# Swapping side chains on a Natterin-3 minibinder

The target is Natterin-3 from Acari, possibly a single domain of the protein.

Target sequence: MSEFYYNRHQGPKAHWIDAEGGFVPYGEAVVGGMDISGETLYVGRALQDGECIPGKIVPSHGVCYVAYAGREHPHRVYQVLRGHGLEFCWVPSSEGMTPTGAIEGGKTSDGESLFIGRTFHQGSHVIGKIHPSHGRLYIPFGGDEHSFSDYEVLCMKTVSL

Starting minibinder: QPLFPPEILLLMFIDQSKDKDEKGLEKLWESTKNYMKKEGYDEETIKKFEKVYEELKKKVRAQ

All structures and binding effects here are predictions drawn from modelled interfaces, and none has been measured.

1. Q: What does F4Y+L9A+Q16L do to the starting binder, our first template? Binder loop residue F4 rests against target L47, C52 and Q79. In helix 1, L9 grazes target L47, while Q16 hydrogen-bonds to that residue's backbone and touches target H75. A: Computed binding goes down sharply, and no reliable pose emerges. A leucine side chain cannot make Q16's hydrogen bond, but any of the swaps could be responsible.

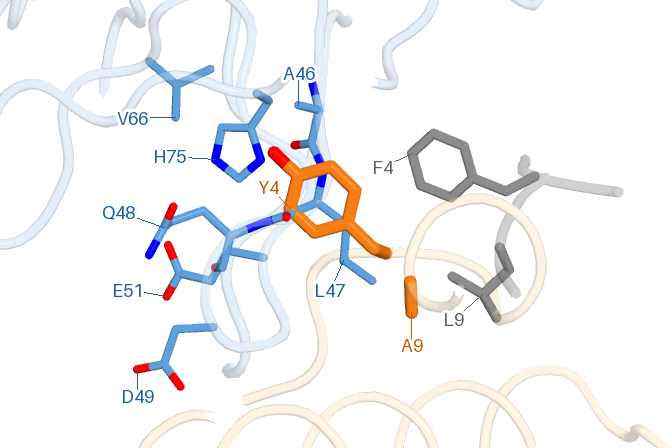
F4Y and L9A overlaid on the template's pose near target A46, L47 and Q48, with old side chains gray, new ones orange and target residues blue. In every panel, a dashed line is a polar contact in that particular model; the description keeps to bonds found in a majority of the models.

2. Q: How does L3Y+Y35L+K38S fare? Binder L3 touches target R45 and C52 and hydrogen-bonds through the backbone to Q79. In helix 2, Y35 lies on target L47 and G50, and K38 bonds to the backbone of target S109. A: The candidate is less likely to bind, by the model. Y3 adds hydrogen bonds to target R45, E104 and G106, but L35 only brushes its partners and S38 has no lasting contact. The losses along helix 2 may outweigh the loop's gains.

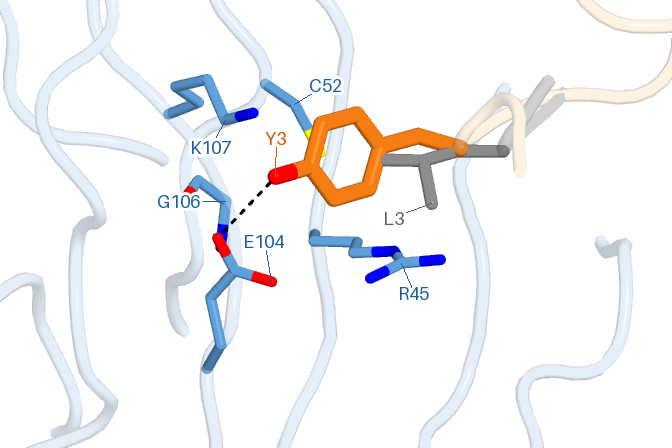
L3Y with target R45, C52, E104, G106 and K107.

3. Q: What about F4M+L9R+K27F? Binder F4 covers target L47, C52 and Q79, whereas L9 just reaches target L47 and K27, in helix 2, skims target D49. A: The swaps are predicted to destabilize the complex severely, leaving the binder's placement uncertain. Losing the F4 ring or bringing a charge near the greasy target L47 could each be costly.

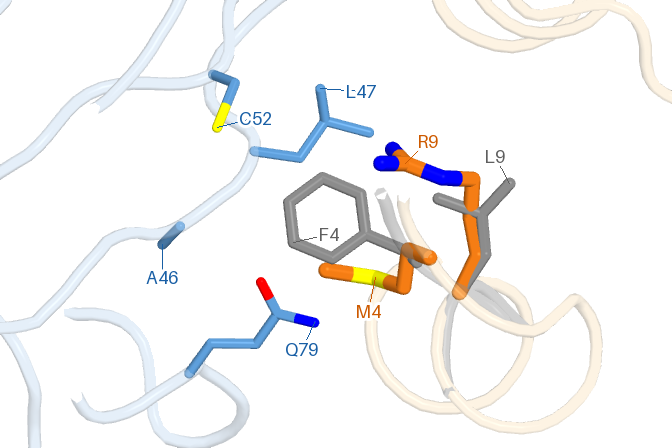
F4M and L9R overlaid on the template's pose, with target A46, L47, C52 and Q79.

4. Q: What follows from L9E+K27P+Y35W? Binder L9 and K27 make glancing contact with target L47 and D49, respectively, and Y35 sits against target L47 and G50. A: The predicted effect is strongly negative, with no trustworthy pose. Proline lacks the backbone NH that a helix relies on, so it may disturb helix 2, though the new charge and larger ring are also suspects.

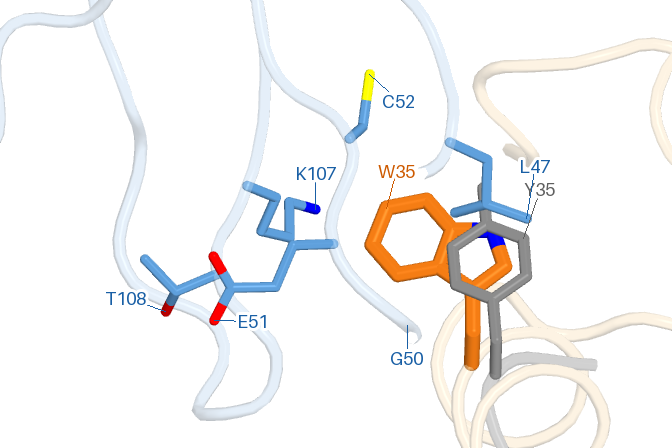
Y35W with target L47, G50, E51, C52, K107 and T108.

5. Q: Does the charge reversal E54K matter? Binder E54 is in helix 3 and has no consistent contact with the target. A: Computed binding is essentially unchanged, and the template stays. K54 makes no lasting contact either, so the position is probably too remote for its charge to count.

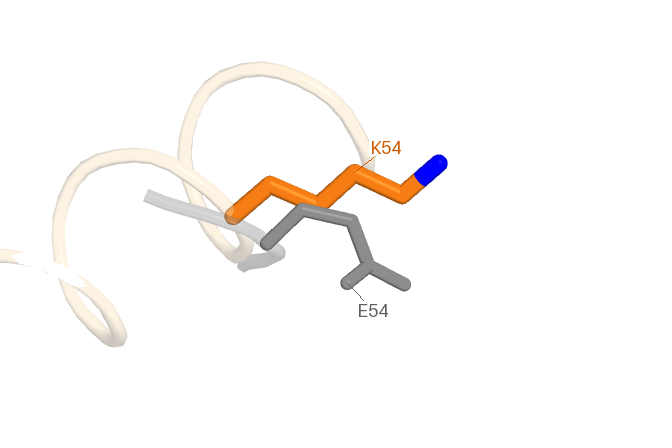
E54K, with no target residue near enough to draw.

6. Q: What happens with F4T+I8Y+Q16V? Binder F4 meets target L47, C52 and Q79, and I8, in helix 1, leans on target D18 and V77. Binder Q16 bonds to the target L47 backbone and touches H75. A: By the model, binding becomes far less likely, and no convincing pose is found. The candidate gives up both a broad ring and a hydrogen-bonding amide, so the result says little about Y8 itself.

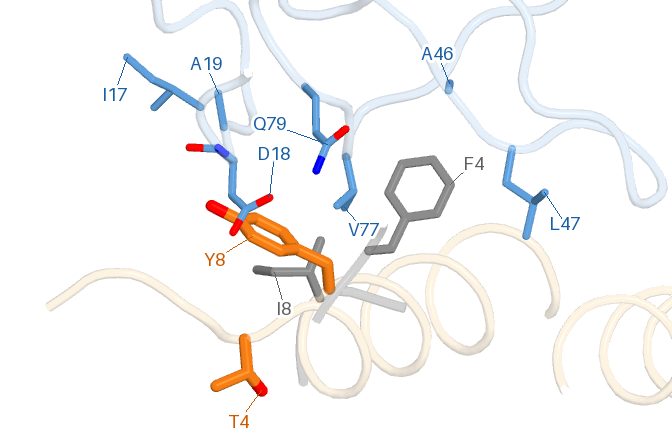
I8Y and F4T overlaid on the template's pose, with target D18, L47, V77 and Q79 among the residues drawn.

7. Q: How does I8Y+M12F+K38N compare? In helix 1, binder I8 contacts target D18 and V77, and M12 contacts target V77 and Y78. Binder K38 reaches the backbone of target S109. A: Computed binding drops steeply, and the model cannot place the binder with confidence. New rings on successive helical turns might crowd the surface around target V77, and asparagine may be too short to reach S109.

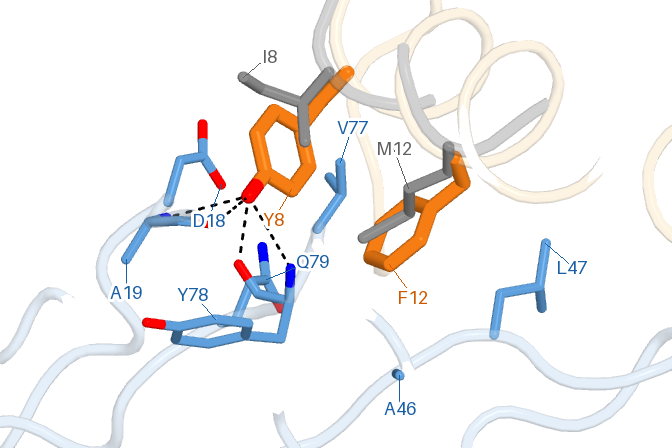
I8Y and M12F with target D18, A19, A46, L47, V77, Y78 and Q79.

8. Q: What does I8V do by itself? Binder I8 touches target D18 and V77, and valine is one carbon smaller. A: The predicted effect is about neutral, so the template is kept. V8 holds on to target D18 but lets go of V77, suggesting that isoleucine's contact there contributes little.

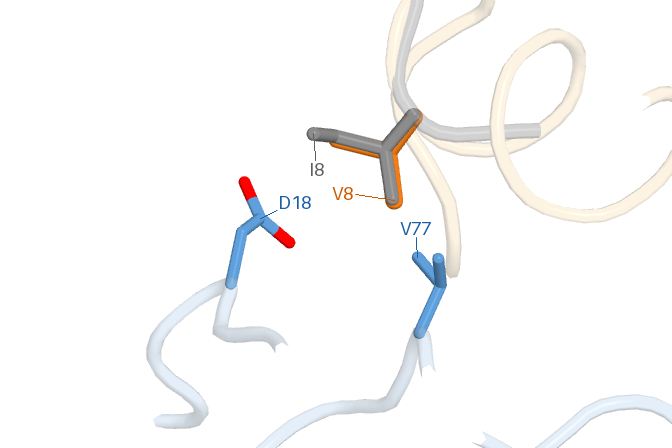
I8V with target D18 and V77.

9. Q: What comes of Y35F? Binder Y35 lies against target L47 and G50, and the swap removes only its hydroxyl. A: Computed binding goes up, and this candidate becomes the template. F35 keeps both partners. Elsewhere, binder E39 gains a salt bridge to target K107, and the backbone hydrogen bond of binder L3 moves from target Q79 to R45. A plain ring probably suits this nonpolar patch, where a hydroxyl could shed water without finding a partner, and the new salt bridge may help too.

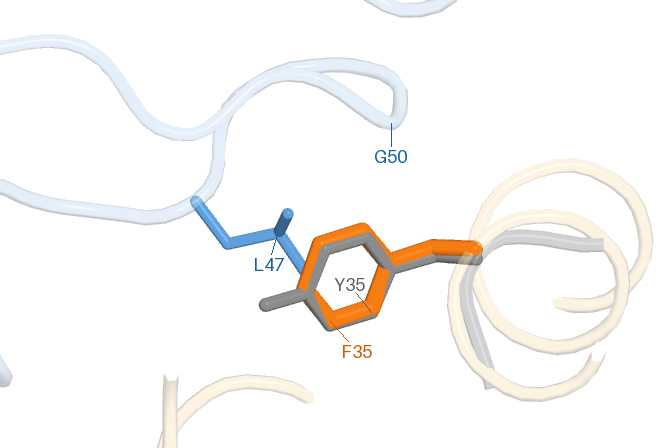
Y35F with target L47 and G50.

10. Q: With F35 in the template, what does M12F do alone? Binder M12 nestles against target V77 and Y78. A: It is predicted to destabilize the complex greatly, and no dependable pose remains. Both side chains are hydrophobic, so shape is the likely issue: methionine can bend where a rigid ring cannot. This swap could also have been enough to sink candidate 7.

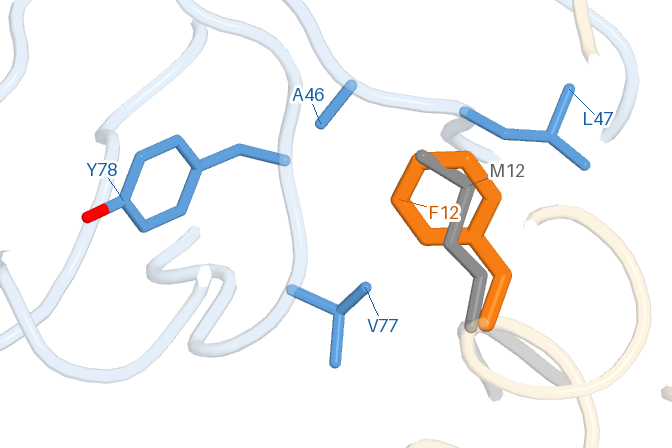
M12F with target A46, L47, V77 and Y78.

11. Q: What is the effect of N34G? Binder N34 sits in helix 2, next to F35, without a persistent target contact. A: The candidate is about as likely to bind as the template, by the model, and is not adopted. G34 also stays clear of the target. Glycine tends to loosen helices, but no such cost is evident here.

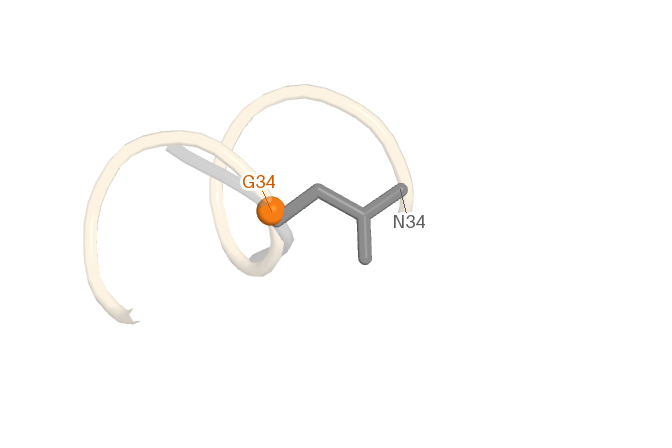
N34G, with no target residue close enough to show.

12. Q: Where does L9P+D15E+K38R lead? Binder L9 brushes target L47, D15 touches target V77 and forms a salt bridge with R76, and K38 bonds to the target S109 backbone. A: Computed binding falls a long way, with no credible pose. D15E and K38R both preserve charge, which makes a proline within helix 1 the leading suspect, although its effect is not isolated.

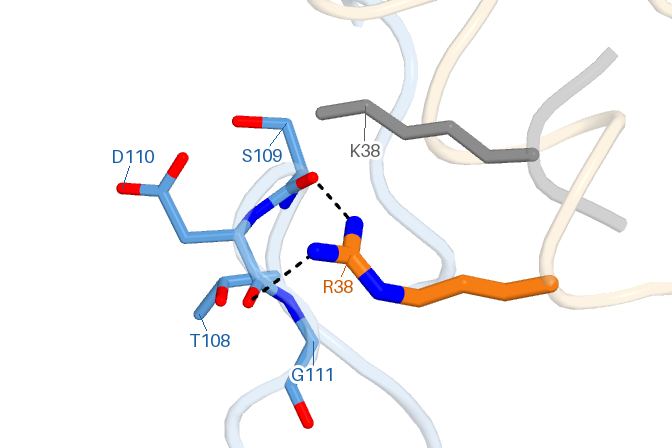
K38R with target T108, S109, D110 and G111.

13. Q: What does M12W bring? Binder M12 lies against target V77 and Y78. A: The predicted effect is large and negative. W12 touches target L47 and V77 and hydrogen-bonds to H75 and the L47 backbone. However, binder Q16 loses its own bond to that backbone, and binder D15 comes off target V77. The bulky ring seems to make its contacts at its neighbors' expense, which agrees with the M12F result.

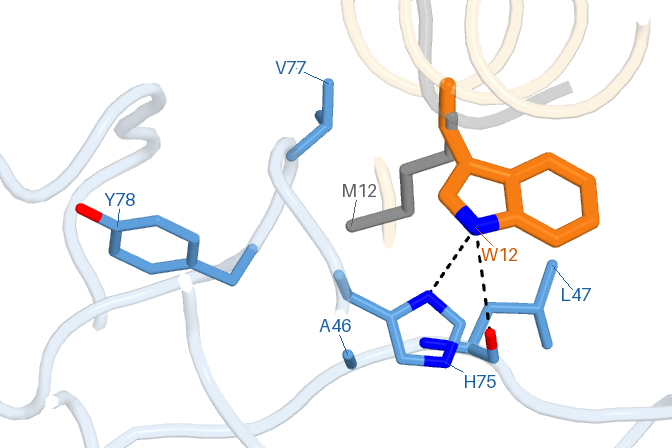
M12W with target A46, L47, H75, V77 and Y78.

14. Q: How does L3M+P5Y+M12L turn out? In the binder's opening loop, L3 touches target C52 and makes a backbone bond to R45, while P5 skims target D18 and Q79. Binder M12 contacts target V77 and Y78. A: The model finds this candidate much less likely to bind and gives it no firm pose. Removing proline may slacken the loop, or branched leucine may fit poorly at position 12, but the effects cannot be separated.

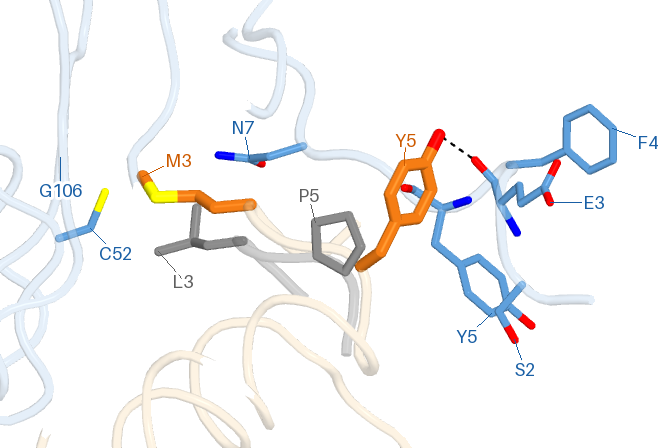
L3M and P5Y with target S2, E3, F4, Y5, N7, C52 and G106.

15. Q: What happens with F4W? In the current template, binder F4 sits among target A46, L47, C52 and Q79. A: Computed binding goes down markedly. W4 keeps all of those partners, yet binder I8 parts from target V77, and binder M12 trades target Y78 for L47. The larger ring may nudge helix 1 out of position, though these modest shifts do not fully explain so large a drop.

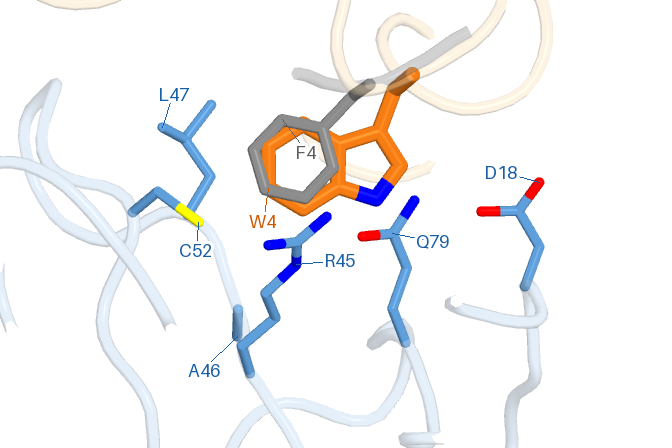
F4W with target D18, R45, A46, L47, C52 and Q79.

16. Q: What does L3I+I8F+D15S do? Binder L3 touches target C52 and makes a backbone bond to R45, and I8 rests on target D18 and V77. Binder D15 pairs with target R76 and touches V77. A: The swaps are predicted to stabilize the complex, and all three enter the template. I3 packs against target R45 and C52 without the backbone bond, F8 spreads across target D18, V77, Y78 and Q79, and S15 keeps V77 but has no salt bridge. Binder M12 shifts from target Y78 toward A46 and L47, and binder K18 no longer sits near the like-charged target R76. Broader packing and reduced repulsion are plausible reasons, but no single swap can take the credit.

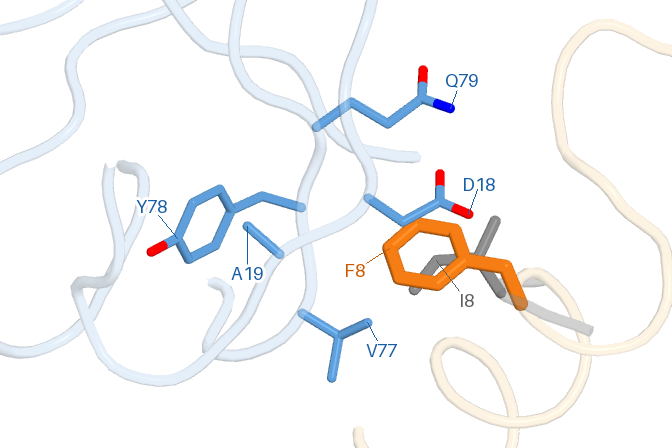
I8F with target D18, A19, V77, Y78 and Q79.

17. Q: On this template, how does F35M fare? The ring of binder F35 covers target L47 and G50. A: The predicted effect is heavily negative. M35 retains target G50 but loses L47, and new contacts from binder I3 and L9 do not compensate. This patch seems to prefer a flat ring, since a slender, flexible chain covers less of it.

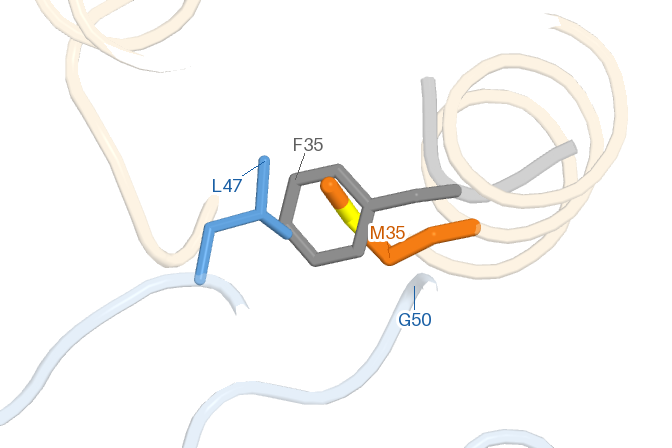
F35M with target L47 and G50.

18. Q: And E39V? Binder E39, in helix 2, forms a salt bridge with target K107. A: Binding is far less likely, according to the model. V39 makes no stable target contact, and extra packing between binder K38 and target S109 is little consolation. The lost charge pair is the probable cause, perhaps compounded by valine's poor fit in helices.

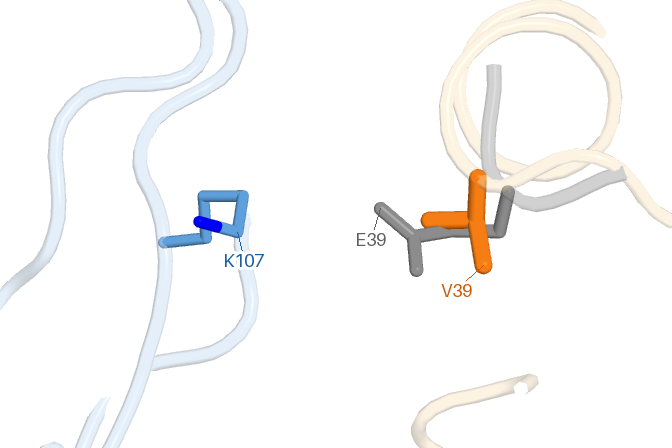
E39V with target K107.

19. Q: What results from I3Q? Binder I3 lies against target R45 and C52. A: Computed binding goes down. Q3 keeps only target C52, and the salt bridge between binder E39 and target K107 disappears as well. A polar amide is probably a poorer match for C52 and the hydrocarbon stretch of R45, and the change may carry over to helix 2.

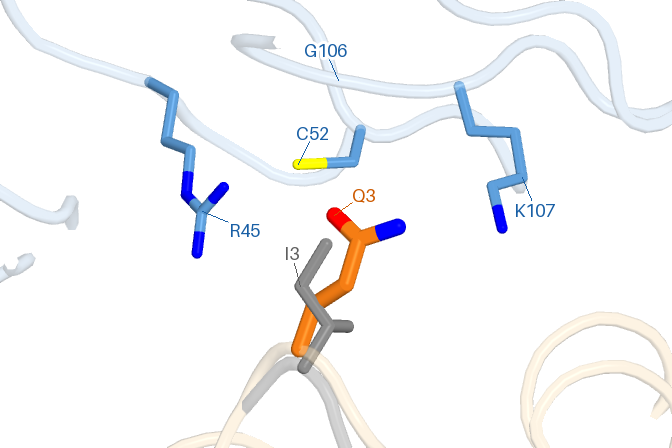
I3Q with target R45, C52, G106 and K107.

The best design overall is candidate 16, which carries L3I+I8F+D15S+Y35F. It has a confidently modelled interface and is predicted to bind far better than the starting binder.

Final sequence: QPIFPPEFLLLMFISQSKDKDEKGLEKLWESTKNFMKKEGYDEETIKKFEKVYEELKKKVRAQ

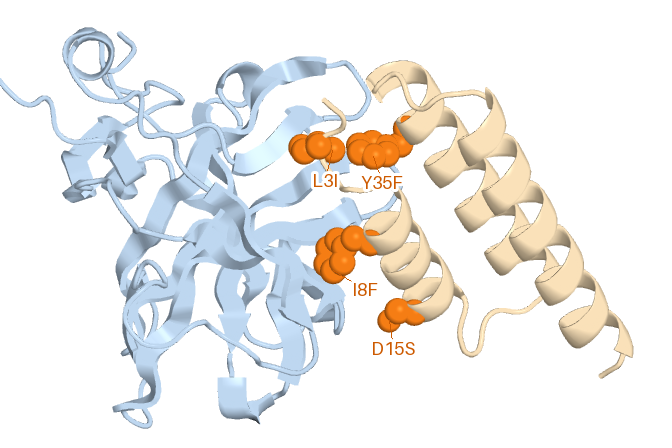
The whole final complex, with the target pale blue, the binder pale orange and the side chains that differ from the start as orange spheres.

So what does Natterin-3 want from a binder? The predictions favor closely fitted nonpolar side chains around target L47, C52 and V77. At binder position 4, phenylalanine is preferred to the larger tryptophan. At 35, phenylalanine beats both tyrosine and methionine on target L47 and G50. At 12, flexible methionine fits among target A46, L47 and V77 far better than either ring tried in earlier templates. Isoleucine at 3, phenylalanine at 8 and a small serine at 15 are favored as a set, with their separate contributions unknown.

The predictions also favor an acidic residue at binder position 39, facing target K107. Binder Q16 and K38 hydrogen-bond to the target backbone at L47 and S109, and both are sensible to keep, although neither was swapped alone. Binder positions 34 and 54, away from the contact surface, tolerate the swaps tried.

The model argues against bulkier rings at binder positions 4 and 12, methionine at 35, glutamine at 3 and losing the salt bridge at 39. Prolines inside the helices look risky too, though they appear only alongside other swaps. A new contact is predicted to be of little use here when it comes at the cost of the fit around it.